# A minibinder on the helix and strand edge of RC1_3464

The binder covered a surface of the nucleotide-binding protein RC1_3464 from Rhodospirillum centenum where the last helix lies beside the C-terminal strand and tail, and it reached across to a loop near the N-terminus. All structures and binding effects described here were predicted by computation, and none was measured.

Target sequence: MPSFDIVSKTDLAEVQNAIDGVLRELQNRFDFKGSKSTIERKENEITLHTEDKTKLSQLQEMVKGYFVRRKLDPGALDWGREENAAGGTLRQVVTVRQGIDQDLAKKIVKAVKDSKMKVQASIQGDELRITGKKIDDLQECIRLVKGLKIEQPLQYVNFRD

Starting minibinder, 63 residues: PEEEEEEEERESLERKLRFLLEMHEYNGFKVTPESARTSDSVAAKIYRALMRQIDAVRRRLAQ

Modelled complex:
Amino acid sequence: MPSFDIVSKTDLAEVQNAIDGVLRELQNRFDFKGSKSTIERKENEITLHTEDKTKLSQLQEMVKGYFVRRKLDPGALDWGREENAAGGTLRQVVTVRQGIDQDLAKKIVKAVKDSKMKVQASIQGDELRITGKKIDDLQECIRLVKGLKIEQPLQYVNFRD
Amino acid sequence: PEEEEEEEERESLERKLRFLLEMHEYNGFKVTPESARTSDSVAAKIYRALMRQIDAVRRRLAQ
């Protein structure tokens, strides 16, 4: 039976390249001279630290800008709460989404089921497999999923007939 | 009957091509021609894999 997979992959090496771009800009901007602003990544977590809300907002915009320059989708970023930190500073953990988690998988599976279209959606670890009798049904499924306007980037791959 | 079978096969390939092209469009990869050929990025790898399928179908339709 025809099938394809829905995946959500973000290249962490490119994420690091984007972060390196932010670091270089921080070193060169006069309005950040003497600033306590830092950005660090460990695995898929990015930690932003700066002295006030204005600087935090500017740092957030830099992160998004360098993501776009590296052809990464900023929708992969899960922006955590802005938290107070030592010395009256602000800290924020930003998680890079990798794979399709259970909540998103269930949302997509439910949408497919509720649509009554002639496809089956099955959860395969951090991916989804869509199977149907006709290619036209698979095509309808992609349109449905795109219409859900999911912020996290999705890729449609591995078509088999 | 032989012409009818060839017409159905061509229509099936055309449906497959339209599906693959739409899948490619929905992926929305922003790759440069240079990176599409050589990059080890996830986006470039997916792009190349899908383009190979599209090219295979196009070759079948050209026969």

The target offered a hydrophobic patch of Phe4, Ile135, Leu138, Ile142, Tyr156 and Phe159, bordered by polar and charged residues. Binder helix 1 lay over this patch, while helix 3 met the target's C-terminal strand and its Lys9 and Asp11. Each mutant was made from, and compared with, the incumbent, the best design up to that point.

## Helix 1 and the hydrophobic patch

When introduced together, E22T, N27I and V42R were predicted to impair binding severely. Thr22 kept the hydrogen bond to target Gln139 but lost the glutamate's salt bridge to Arg143. Ile27 could not replace the asparagine's hydrogen bond to the target's Tyr156 backbone, and Arg42 touched target Lys9 but no longer Asp11. Binder Met23 also came off the hydrophobic patch. No single mutation could be blamed.

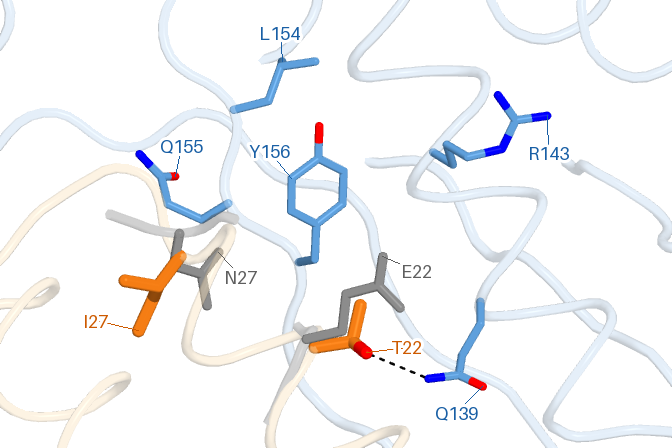
E22T and N27I near target Gln139, Arg143, Leu154, Gln155 and Tyr156, with old side chains in gray, new ones in orange and target residues in blue. These views use one predicted model apiece and draw its polar contacts as dashes; a bond that most other predictions lack is treated as absent in the text.

F19L pushed predicted binding upward and was carried forward. Leu19 retained the phenylalanine's contacts with target Ile135, Leu138, Gln139 and Phe159, but did not reach Phe4 or Ile142. Binder Asn27 gained target Gln155, while binder Met23 lost target Phe4. The smaller side chain may have let the helix settle more comfortably, though the contacts alone did not explain the gain.

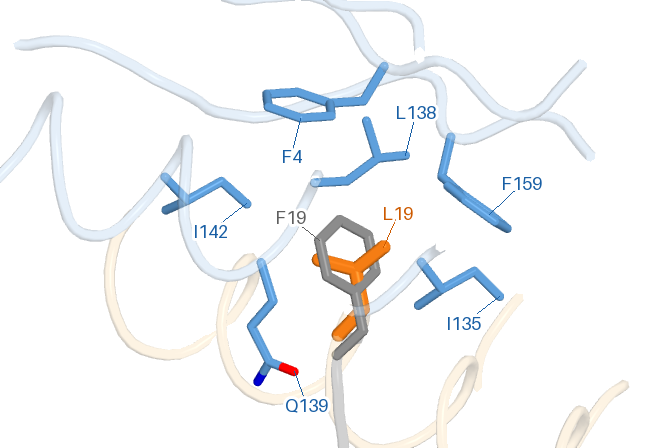
F19L among target Phe4, Ile135, Leu138, Gln139, Ile142 and Phe159.

With Y26A and L50N, modelled binding held about steady, and neither was kept. Ala26 still met target Lys146 and Tyr156 but gave up Ile142 and Arg143. Asn50 hydrogen-bonded to the target's Tyr156 backbone, where the leucine had made no lasting contact. Binder Glu22 gained target Ile142 and lost its hydrogen bond to Gln139, so gains and losses may have cancelled.

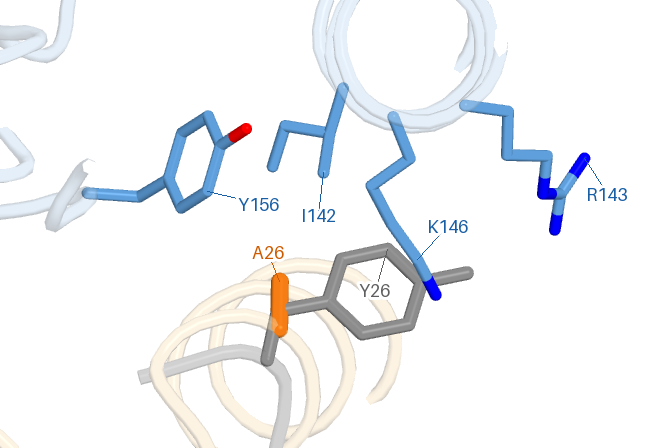
Y26A beside target Ile142, Arg143, Lys146 and Tyr156.

In the N27H mutant, the computed interaction was strongly disfavoured. Asn27 had rested against target Gln155 and hydrogen-bonded to the Tyr156 backbone, whereas histidine found no stable partner. New salt bridges from binder Arg15 and Arg18 to target Asp136 did not compensate. A bond to a strand backbone demands precise geometry, which the short amide probably supplied and the ring could not.

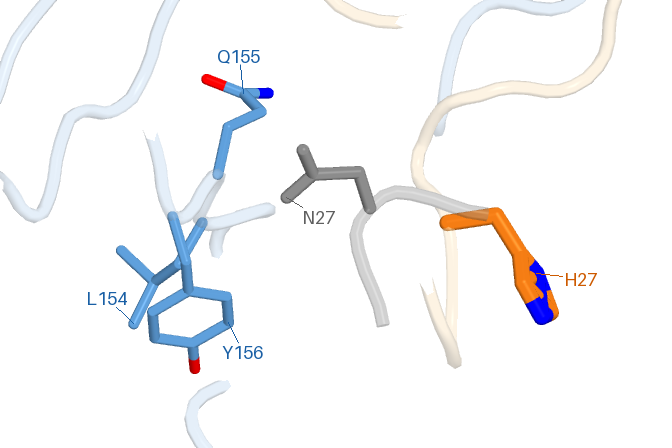
N27H next to target Leu154, Gln155 and Tyr156.

## The rim and the outward face

When introduced into the incumbent, R15E and S41K had little predicted effect and were dropped. Arg15 had only grazed target Ile135 and Asp136; Glu15 leaned on the isoleucine but put a like charge near the aspartate. Lys41 turned the serine's faint contact with target Asp11 into a backbone hydrogen bond, while binder Val42 lost its own, which suggested an even trade.

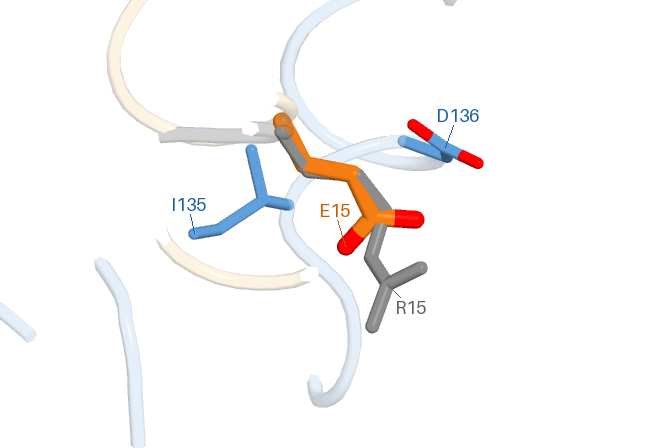
R15E near target Ile135 and Asp136.

Basically, E34S moved modelled binding nowhere, and the incumbent stood. Neither glutamate nor serine engaged the target from this helix 2 position. A salt bridge appeared between binder Arg15 and target Asp136, without evident benefit.

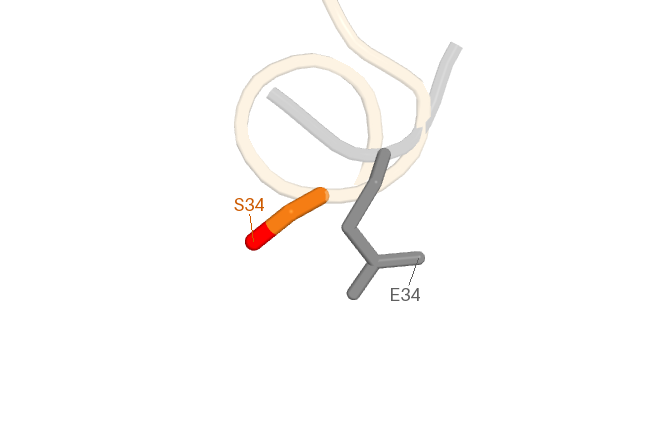
E34S, with no target residue close enough to be drawn.

## The target's tail, helix and N-terminal loop

With E2S, K16I and I46R, predicted binding weakened. Position 2 stayed out of contact. Ile16 kept target Phe159 and exchanged the lysine's salt bridge with Asp161 for contact with Ile135. Arg46 kept target Val157 and paired with Glu127 but left Gln155, and binder Val42 lost target Lys9 and its backbone bond to Asp11. The long arginine may have unsettled helix 3, although it was not tested alone.

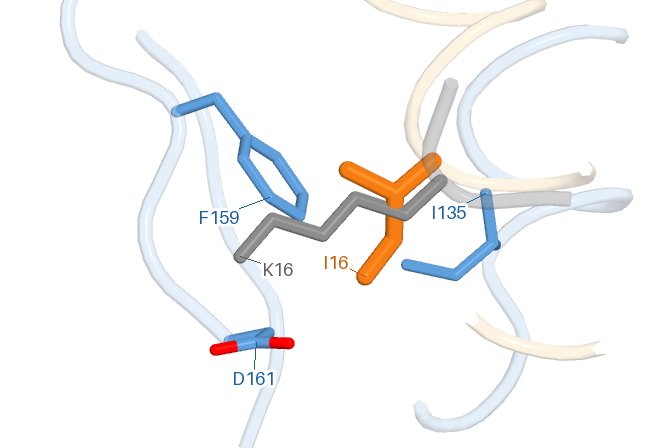
K16I beside target Ile135, Phe159 and Asp161.

In the Y26W mutant, the modelled interaction was slightly disfavoured. Tryptophan preserved the tyrosine's contacts with target Ile142, Lys146 and Tyr156 but not Arg143, and binder Met23 parted from target Ile142. The larger ring perhaps crowded its neighbour.

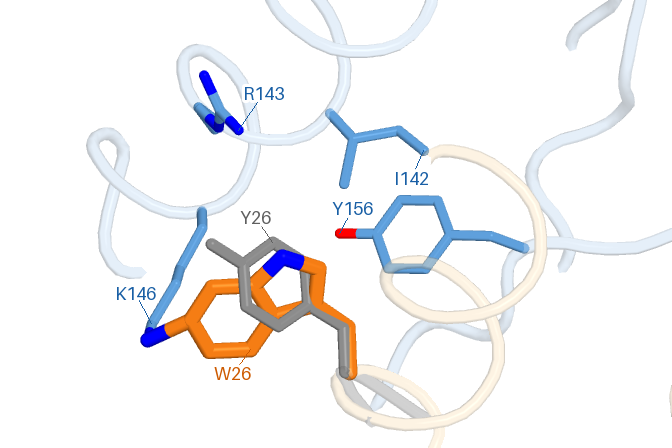
Y26W against target Ile142, Arg143, Lys146 and Tyr156.

When combined, K16I, V42I and R58L were predicted to impair binding greatly. Lys16 had engaged target Phe159 and Asp161, Val42 had engaged target Lys9 and Asp11, and Arg58 had lacked a steady partner. The mutant could not be placed reliably on the target, so there were no new contacts to explain the loss.

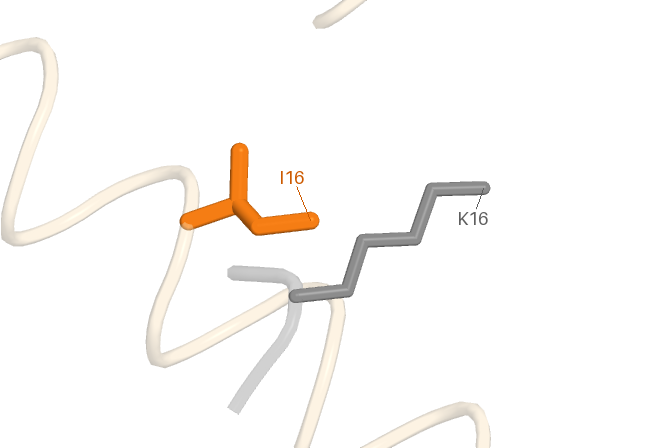
K16I, with the old binder laid onto the new pose and no target residue close enough to be drawn.

V42K pushed computed binding downward. Lys42 still touched target Asp11 but lost the valine's backbone hydrogen bond to it and the contact with Lys9. Binder Ile46 also slipped off target Gln155. No salt bridge formed with the aspartate, and a long, positive side chain probably sat poorly beside the target's own lysine.

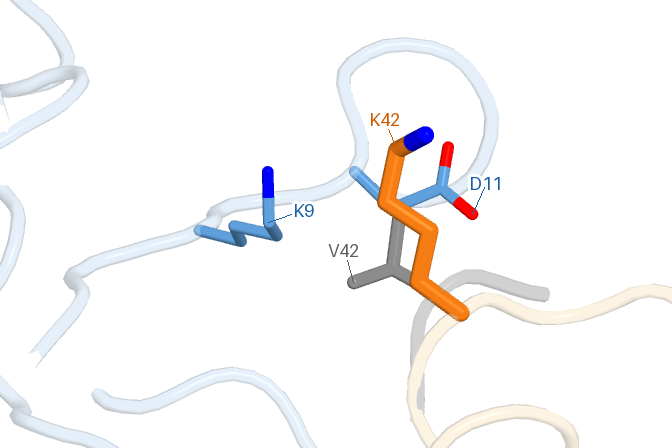
V42K near target Lys9 and Asp11.

With V42I and I46Q, predicted binding improved slightly, and both entered the incumbent. Ile42 lay against target Lys9 and Asp11 as valine had, though without the backbone hydrogen bond. Gln46 preserved the isoleucine's contacts with target Gln155 and Val157, and binder Lys30 reached target Lys71. Glutamine plausibly suited this partly polar stretch of strand, but the small gain belonged to the pair.

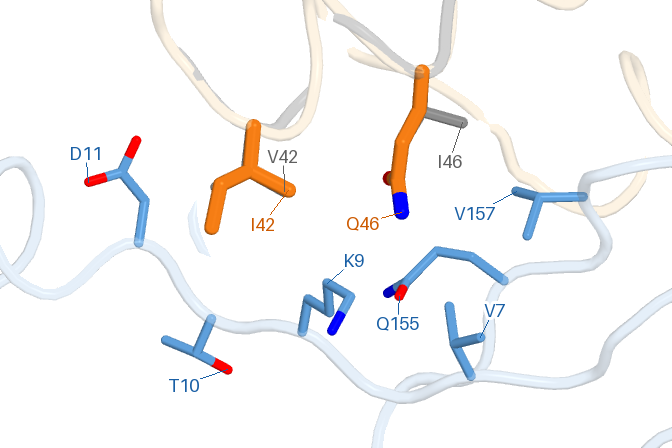
V42I and I46Q with target Val7, Lys9, Thr10, Asp11, Gln155 and Val157.

Under K16I alone, the computed interaction was essentially unaffected, and the incumbent remained. Ile16 lost the salt bridge to target Asp161 but still touched that residue and Phe159, and added Ile135. Hydrophobic contact appeared to make up for the charge pair, suggesting that K16I by itself had not caused the earlier losses.

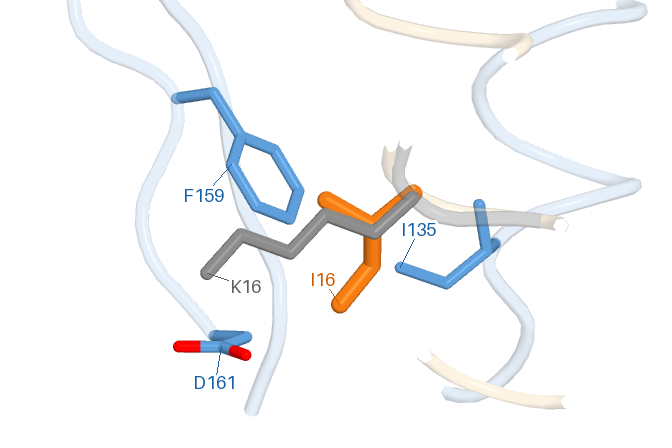
K16I among target Ile135, Phe159 and Asp161.

## The binder's loop and the target's strands

When introduced into this binder, K30S had no appreciable effect on predicted binding and was not retained. Serine touched target Lys71 just as lysine had, so that contact seemed to need neither length nor charge.

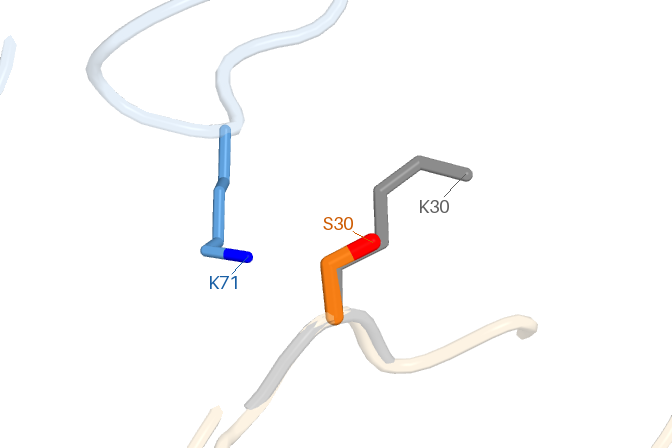
K30S beside target Lys71.

Together, V31L and Q46R pushed modelled binding downward. Position 31 had no steady contact before or after. Arg46 kept target Val157 but swapped Gln155 for Val7, and binder Ile42 lost target Asp11. Both Arg46 mutants had thus left target Gln155 and loosened binder position 42, which implicated the arginine without isolating it.

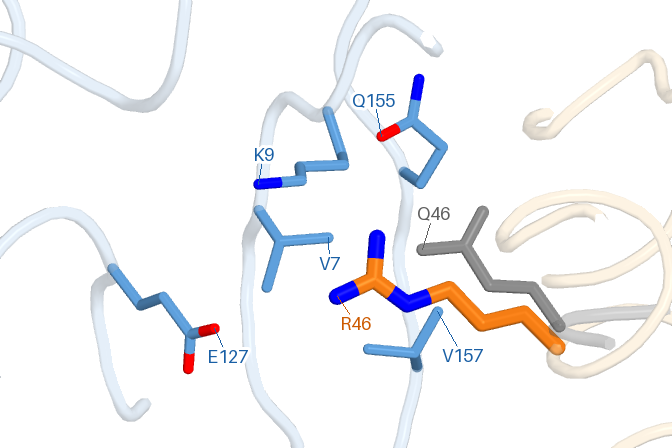
Q46R with target Val7, Lys9, Glu127, Gln155 and Val157.

## The flanks of the interface

With R15Y and K30D, predicted binding held roughly level, and neither was adopted. Tyr15 lay against target Ile135 and Asp136 in place of the arginine's salt bridge to Asp136. Asp30 added a salt bridge to the existing contact with target Lys71. One exposed charge pair may simply have replaced another.

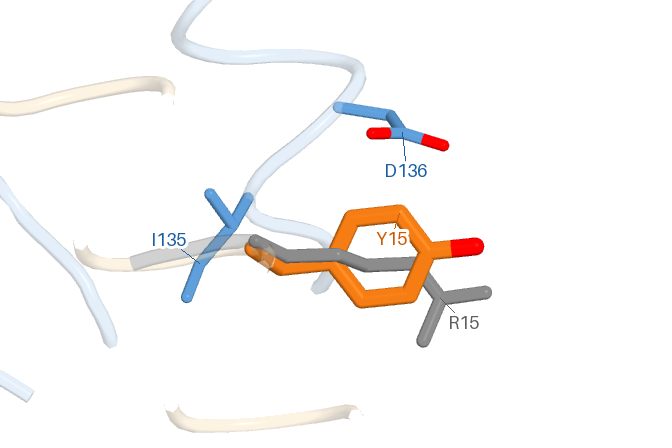
R15Y near target Ile135 and Asp136.

Under K16I, Y26A and V31L together, the computed interaction was favoured, and all three were carried forward. Ile16 again traded its salt bridge with target Asp161 for contact with Ile135. Ala26 kept target Lys146 and Tyr156 while releasing Ile142 and Arg143, and Leu31, like valine, had no lasting partner. Binder Glu22 moved against target Ile142, and binder Met23 regained target Phe4. Removing the ring may have let helix 1 sit closer, but the same shifts had accompanied Y26A with L50N for no gain, so the credit went to the combination.

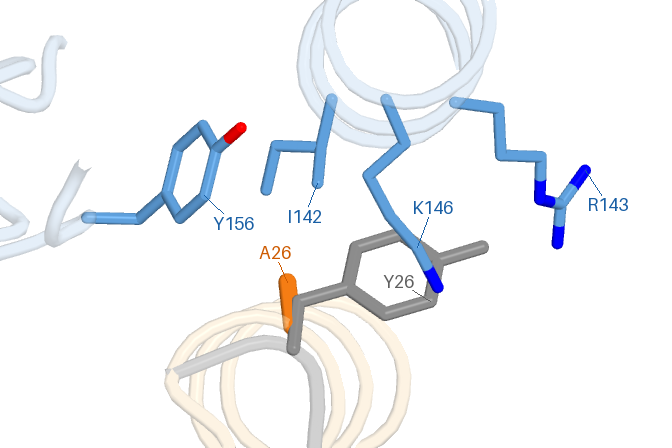
Y26A with target Ile142, Arg143, Lys146 and Tyr156.

When introduced into the new incumbent, R15A and V57T left predicted binding about the same and were set aside. Ala15 kept target Ile135 but lost the salt bridge to Asp136, which binder Arg18 took over, possibly cushioning the change. Position 57 remained out of contact. Among other shifts, binder Glu22 lost its hydrogen bond to target Gln139 and paired with Lys146.

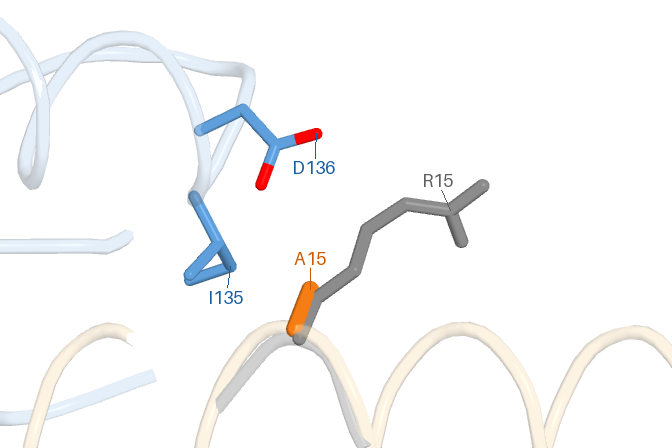
R15A beside target Ile135 and Asp136.

Basically, S41T moved computed binding neither way, and it was not kept. Serine had only brushed target Asp11, whereas threonine rested on target Glu14. Binder Glu22 also gained a salt bridge to target Lys146, but these peripheral contacts seemed to add little.

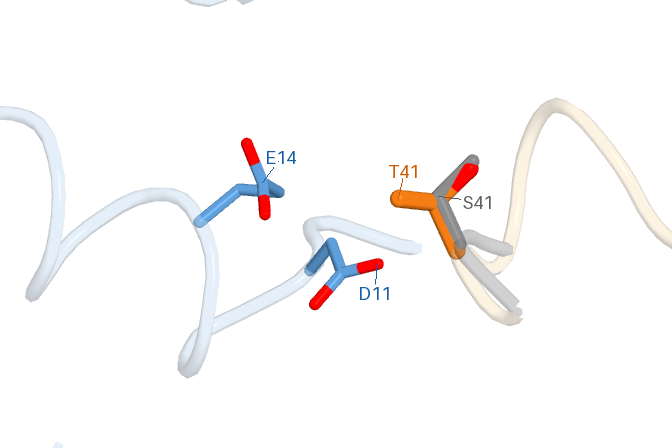
S41T near target Asp11 and Glu14.

## The whole interface

The best design carried K16I, F19L, Y26A, V31L, V42I and I46Q. It was predicted to bind far better than the start, with a confidently modelled interface.

Final sequence: PEEEEEEEERESLERILRLLLEMHEANGFKLTPESARTSDSIAAKQYRALMRQIDAVRRRLAQ

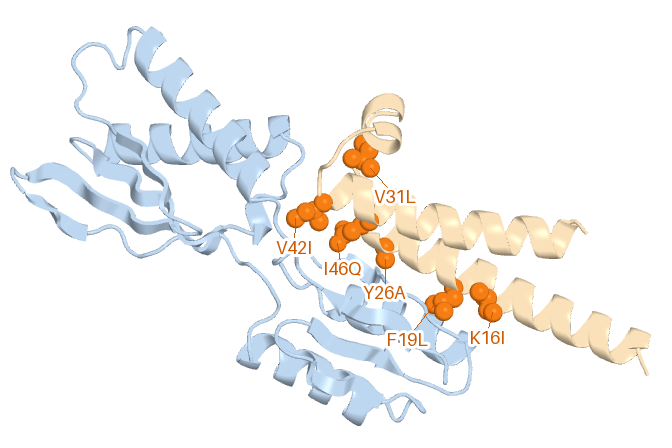
The final complex, with the target in pale blue, the binder in pale orange and the side chains that differ from the start as orange spheres.

The predictions favoured an aliphatic face on helix 1. Binder Ile16, Leu19, Leu20 and Met23 surrounded target Phe159 and covered the patch from Ile135 to Phe4. Leucine was preferred to phenylalanine at position 19, while alanine at 26 was part of a gain only alongside K16I and V31L.

Around that face, they favoured polar anchors, most clearly binder Asn27 on the target's Tyr156 backbone. Binder Glu22 held target Gln139 and Arg143, and binder Gln53 bonded to the target's Phe159 backbone, though neither was tested alone. On helix 3, the models preferred valine or isoleucine at 42, against target Lys9 and Asp11, and uncharged glutamine or isoleucine at 46, against target Gln155 and Val157. Binder positions 15, 30, 34, 41 and 57 tolerated the substitutions tried.

The predictions argued against replacing Asn27, against long positive side chains at 42 or 46, against combining K16I and V42I with R58L and, mildly, against tryptophan at 26. Extra salt bridges at the rim brought no dependable predicted gain.